# Side-chain recognition between a minibinder and a DUF4440 domain-containing protein

The target was a DUF4440 domain-containing protein.

Target sequence: MDITADSTGTGGAHNPPGKHGTHGTGGTGGTDGADRAADIEAVRQVVAAVQHAQRTEDSDEFVSLFREDAIWTTGHGRRLIGRDAISEFTHRVLPGAMKGALPTYEVTHVLFVRPDVAAVKVRQRYTAPGGGPVDGQPEGSPLYVIAREDGRWLLTACQNTEVLDV

Starting binder, the first baseline: SELEEVIREYAKPGDTFRILLVKYDRKARIYRVYARYSENGGEPRQKLFLIKDTDGDLEITHQMYPPFNKVDE

Modelled complex:
Amino acid sequence: MDITADSTGTGGAHNPPGKHGTHGTGGTGGTDGADRAADIEAVRQVVAAVQHAQRTEDSDEFVSLFREDAIWTTGHGRRLIGRDAISEFTHRVLPGAMKGALPTYEVTHVLFVRPDVAAVKVRQRYTAPGGGPVDGQPEGSPLYVIAREDGRWLLTACQNTEVLDV
Amino acid sequence: SELEEVIREYAKPGDTFRILLVKYDRKARIYRVYARYSENGGEPRQKLFLIKDTDGDLEITHQMYPPFNKVDE
């Protein structure tokens, strides 16, 4: 597994590109580097869309990134089961949330559990609205499970984690 | 508590708050304080205060509204 050191500064406002003909449907164990690289890029675009939706406070865009049956545990242990629950929560908490800090999301590792299922490590931090650092901020270390459905990569399980510096 | 007192000094007249969760980062010497906070009687929201501990003196260094790390209320 190989992920470039590309920090997720990209402001993708769209659904991650889904590409037809992605490898992993033939049962031969996909080793084609071009197909894997495209899948890594698609996964990165999902994470970029997470960042964009949050920074623009676009709850509908954010919710659209989840599969209907997705599950999410927030950084303090709240369990949200199904996209409807995720939607209700997001519409309540996201508006107005970007006043003091803007989230950044960096993909740090992609593990393909299956050709169409990725476990993705993300570093989540904040910047001040003017772009400056936020000293002493809580750092997030979420795990995202992203699966391809009908040519689209969608969030299916998300576990937020707040890093404590012990 | 000292954390409540520091947040009370920050708060403007009309603001109300209740601390929900406190976490301490020993390396940074920062309390991360999640509070239910209402600005001048407005809709309560969860606000995160970063409170630096310098030899027992507590000072708020940052505050923000982190939407997806909210504490259950």
């Amino acid at each position: 597994m190989d992920i470039t050191a590309d920090s997720t500064g990209t402001g993708g406002a769209h659904n991650p590109p889904g590409k037809h003909g992605t490898h992993g449907t033939g049962g031969t164990g996909g080793t084609d580097g071009a197909d894997r690289a495209a899948d890594i890029e698609a996964v990165r675009q999902v994470v970029a869309a997470v960042q964009h939706a949050q920074r623009t406070e676009d709850s509908d865009e954010f919710v659209s990134l989840f599969r209907e049956d997705a599950i999410w545990t927030t950084g303090h242990g709240r369990r949200l089961i199904g996209r409807d629950a995720i939607s209700e929560f997001t519409h309540r908490v996201l508006p107005g949330a970007m006043k003091g800090a803007l989230p950044t999301y960096e993909v740090t590792h992609v593990l393909f559990v299956r050709p169409d299922v990725a476990a993705v490590k993300v570093r989540q931090r904040y910047t001040a609205p003017g772009g400056g650092p936020v000293d002493g901020q809580p750092e997030g270390s979420p795990l995202y499970v992203i699966a391809r459905e009908d040519g689209r990569w969608l969030l299916t399980a998300c576990q937020n984690t707040e890093v404590l510096d012990v | 508590s000292e954390l409540e007192e520091v947040i009370r000094e920050y708060a403007k007249p009309g603001d109300t708050f209740r601390i929900l969760l406190v976490k301490y980062d020993r390396k940074a010497r920062i309390y991360r304080v999640y509070a239910r906070y209402s600005e001048n009687g407005g809709e309560p929201r969860q606000k995160l205060f970063l409170i630096k501990d310098t030899d027992g003196d507590l000072e708020i260094t940052h505050q923000m509204y982190p939407p997806f790390n909210k504490v259950d209320e």

All structures and effects on binding described here came from computational prediction, not from laboratory measurement.

## The binder's loops

The first design made the swap F68H in the binder's C-terminal loop. F68 had nestled among target residues Q54, F62, W72, F89, V93 and L94, its backbone hydrogen-bonded to target N160. The modelled interaction became far weaker, and F68 stayed. No reliable pose emerged, so it could only be inferred that histidine's small, polar ring was a poor match for this pocket.

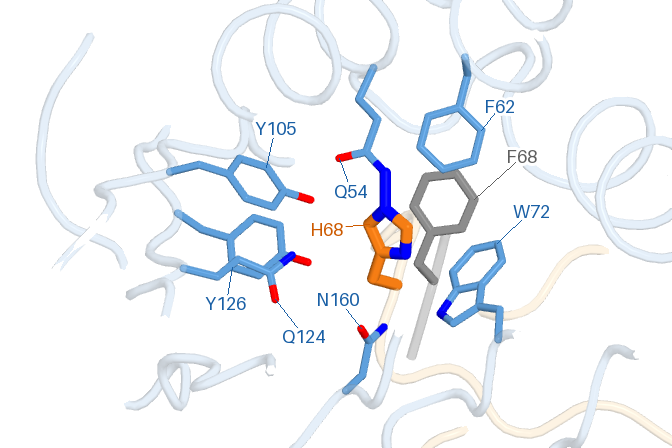
F68H beside target Q54, F62 and W72, with the old side chain gray, the new one orange and target residues blue. Each close-up shows one of several predicted models, with close polar atoms joined by dashes; only those that persist from model to model count as bonds in the text.

R26Y changed an arginine in another loop that only grazed target D165. The swap was computed to be unfavorable and was dropped. The binder could not be placed with confidence, which so slight a contact did not explain.

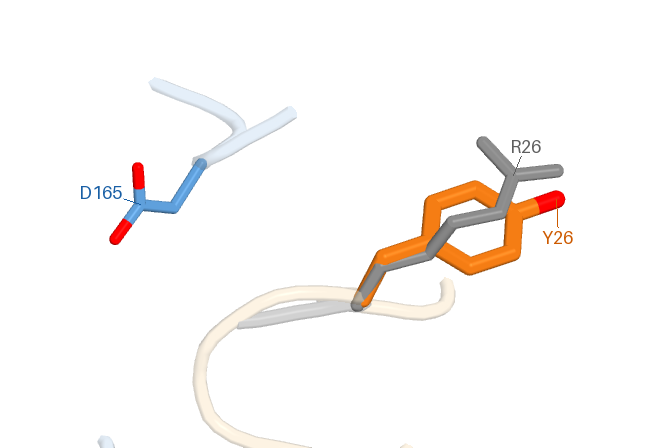
R26Y, overlaid on the earlier design's pose, near target D165.

The next design combined E59T, on the fourth strand, with N69Y. Binder E59 had no lasting target contact, while N69 hydrogen-bonded to the backbone of target G75 and, through its own backbone, to H76. The modelled interaction grew stronger, and both swaps entered the baseline.

Binder T59 remained unengaged. Y69 kept the bond to target H76, lay against H76, Y126, P138 and E162, and hydrogen-bonded to Q124 and the G140 backbone. Its broad ring and far-reaching hydroxyl seemed the likelier source of the gain, but this design could not separate the swaps.

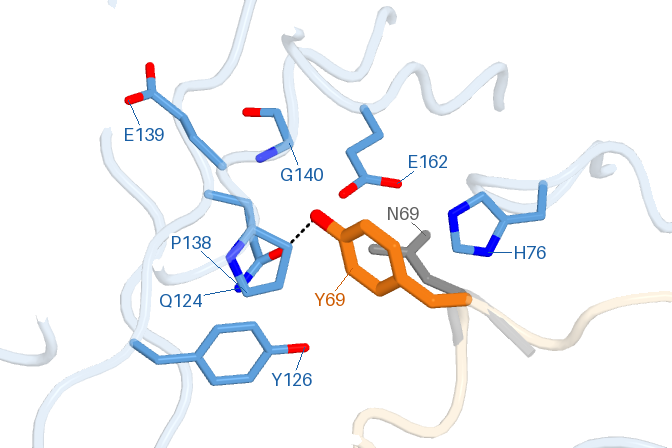
N69Y among target H76, Q124, Y126, P138 and E162.

## The face of the sheet

D25N removed a negative charge from the first strand, close to the likewise negative target D165. The computed effect was strongly unfavorable, so D25 was retained. No dependable pose was available to show why. The aspartate may have supported the binder's adjoining turn, a role that could outweigh any repulsion.

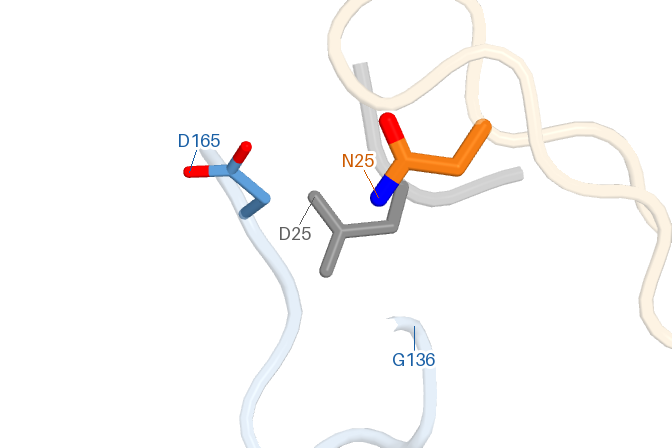
D25N near target G136 and D165.

On the third strand, L50R replaced a leucine resting on target G136. This made the modelled interaction much weaker and was not kept. The binder's placement became uncertain; a long, charged side chain probably fitted badly where leucine had covered the target's backbone.

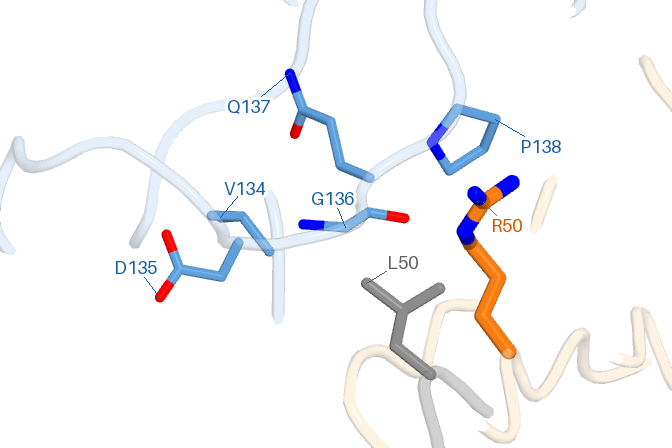
L50R beside the target loop from V134 to P138.

Y34H altered a second-strand tyrosine that touched target H76 and hydrogen-bonded to E162. It was computed to be highly unfavorable, leaving the baseline unchanged. No convincing complex formed, perhaps because histidine lacked the reach and surface of the larger ring.

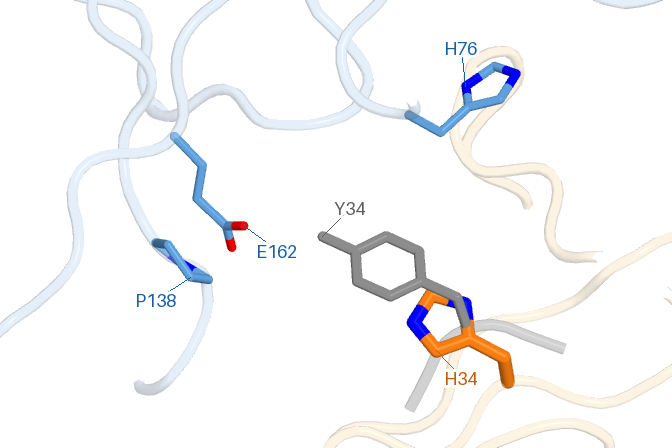
Y34H with target H76, P138 and E162.

## Around target F89 and H76

K70Y exchanged a loop lysine that lay against target F89, near the positive charge of R78. A stronger modelled interaction made this design the baseline. Binder Y70 contacted both F89 and V93 on a target helix. Covering this nonpolar patch and removing the charge repulsion probably both helped, even though binder Y34 lost its hydrogen bond to target E162.

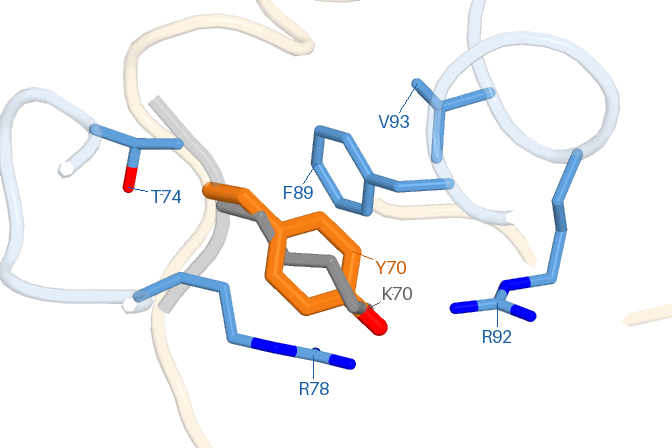
K70Y near target R78, F89 and V93.

Y34L returned to the second-strand tyrosine, which now only leaned on target H76. The modelled interaction weakened sharply, and Y34 stayed. There was no trustworthy pose. Since neither a smaller ring nor an aliphatic group could substitute, tyrosine's size and shape appeared to matter even without the hydrogen bond.

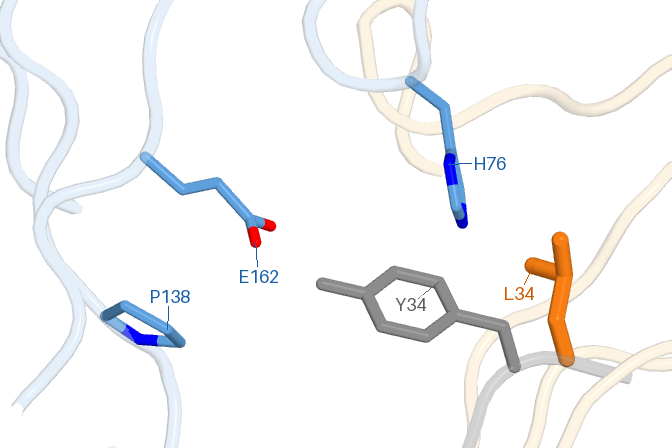
Y34L with target H76, P138 and E162.

## The rim near target D165 and G100

R26P changed a loop residue whose backbone by now hydrogen-bonded to target D165. The swap was computed to be very unfavorable and was discarded. P26 made no persistent contact, and binder L21 and K23 lost touch with target H76 and E162, respectively. Proline lacks an amide hydrogen and restricts the backbone, so it may have distorted the loop, although the earlier tyrosine result suggested that arginine itself also contributed.

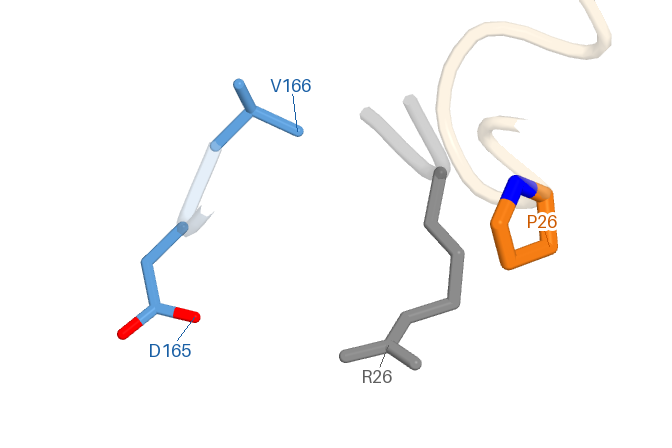
R26P near target D165 and V166.

H62Y enlarged a fourth-strand residue that touched target V134 and hydrogen-bonded to the G100 backbone. The modelled interaction was essentially unchanged, and the baseline kept H62. Tyrosine preserved both contacts and added packing against target G100, while other contacts came and went. Either hydrogen-bonding ring apparently served here.

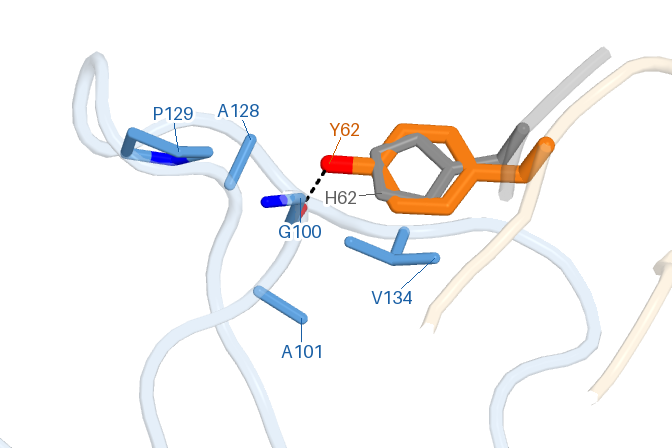
H62Y beside target G100, A101 and V134.

## The central pocket and its surroundings

Y69N restored the starting asparagine. The tyrosine had contacted target H76, Y126, P138, E139 and E162, with hydrogen bonds to Q124 and the G140 backbone. Reversal left the modelled interaction far weaker, so Y69 remained. Asparagine reached only target G75 and H76. Because binder T59 was still present, this design isolated the value of Y69, which probably lay in bridging several target segments.

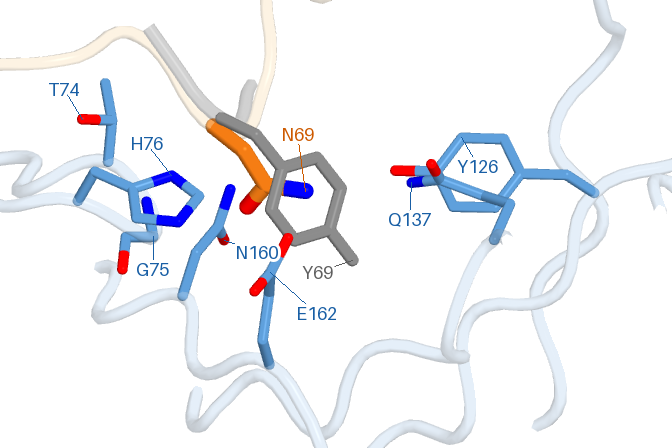
Y69N among target G75, H76, Y126 and E162.

F68E put an acid in place of the ring that now touched target Q54, F62 and W72, at a position whose backbone bonded to G75 and N160. The swap was computed to be favorable and joined the baseline. E68 kept those backbone bonds and added hydrogen bonds to target Q54 and Y105. Flexible glutamate may have reached polar partners that histidine could not, though the two were tried with different neighbors at binder positions 69 and 70.

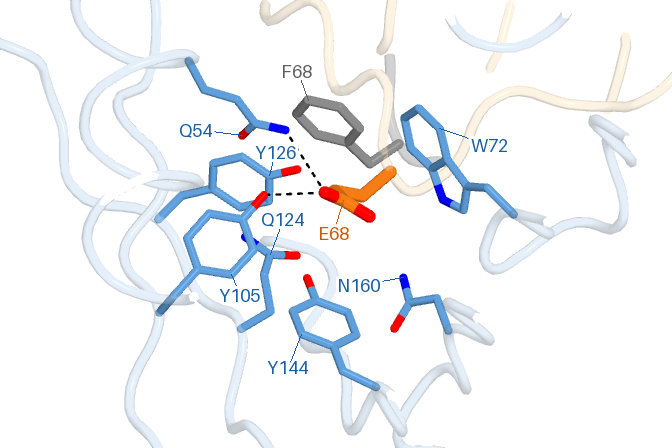
F68E among target Q54, W72, Y105 and N160.

Out on the rim, K27R changed a lysine whose backbone hydrogen-bonded to target D165. The modelled interaction became weaker, and the swap was set aside. Arginine only brushed D165, and binder R32 lost its bond to the backbone of target G136. The charge was conserved, so the bulkier end group may have shifted this edge of the binder.

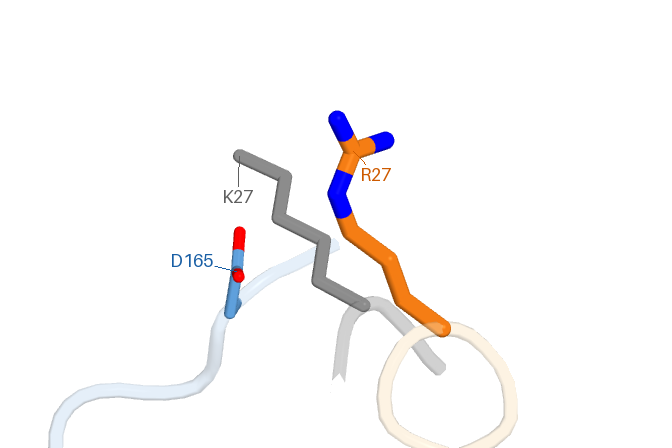
K27R near target D165.

## The target helix and neighboring R78

P67F replaced a loop proline lying on target V93 and A97. The computed effect was favorable, and the design became the baseline. F67 extended among target Q54, F62, W72, F89, T90, V93 and L94, nearly the same residues that binder F68 had touched at the start. Meanwhile, binder E68 traded its hydrogen bond to target Q54 for bonds to N160 and the G75 backbone. The likely benefit was a division of labor, with a ring filling the nonpolar pocket and an acid engaging the polar groups beside it.

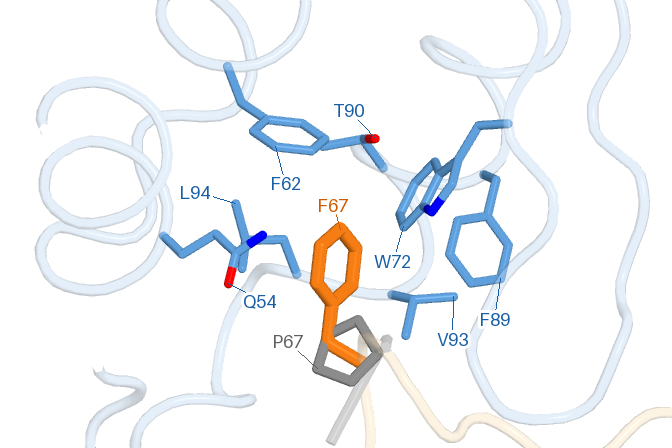
P67F among target F62, W72, F89, V93 and L94.

F67I substituted a branched aliphatic side chain for the ring seated against target F62, W72 and F89. It gave a weaker modelled interaction, and F67 was kept. Isoleucine touched only target V93, L94 and A97, much as proline had. Hydrophobicity alone seemed insufficient without the length to reach the pocket's aromatic lining.

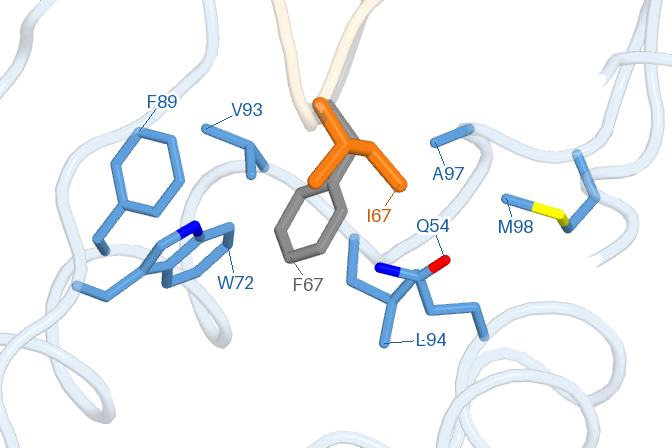
F67I with target W72, F89, V93, L94 and A97.

D72E lengthened a loop aspartate that lay against target R78 in a salt bridge. The swap was computed to be roughly neutral, and D72 stayed. Glutamate made the same contacts, suggesting that the flexible arginine could accommodate either length.

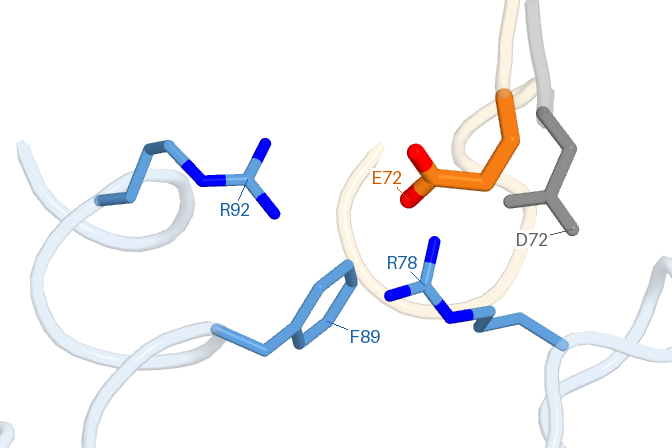
D72E near target R78, F89 and R92.

## The interface as a whole

The best design carried E59T, P67F, F68E, N69Y and K70Y. Its modelled interaction was far stronger than that of the starting binder, and its interface was predicted with confidence.

Final sequence: SELEEVIREYAKPGDTFRILLVKYDRKARIYRVYARYSENGGEPRQKLFLIKDTDGDLTITHQMYPFEYYVDE

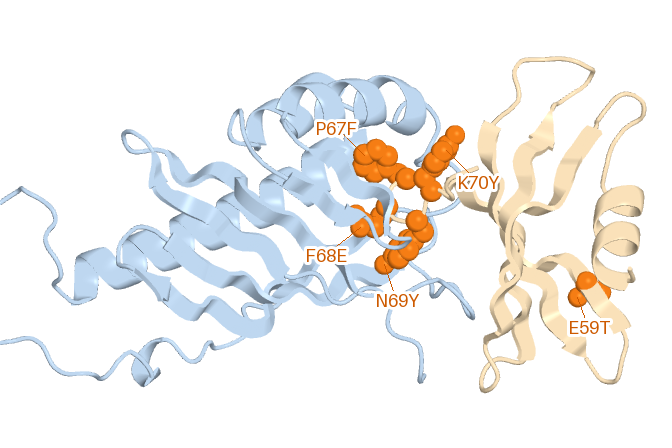
The final complex, with the target pale blue, the binder pale orange and side chains that differ from the start as orange spheres.

The predictions favored an interface centered on binder positions 67 to 70. Phenylalanine at 67 filled the pocket lined by target F62, W72 and F89, and glutamate at 68 hydrogen-bonded to target G75 and N160. Tyrosine at 69 spanned target H76, Q124, Y126 and P138, while tyrosine at 70 covered target F89 and V93. T59 had no demonstrated role.

Around this loop, the predictions favored keeping binder Y34 against target H76, binder L50 against target G136, and the binder's D25, R26 and K27 unchanged. They tolerated histidine or tyrosine at binder position 62 and either acid at 72. They argued against smaller side chains at 34, 67 and 69, histidine at 68, arginine at 50, proline or tyrosine at 26, and even the conservative swaps D25N and K27R.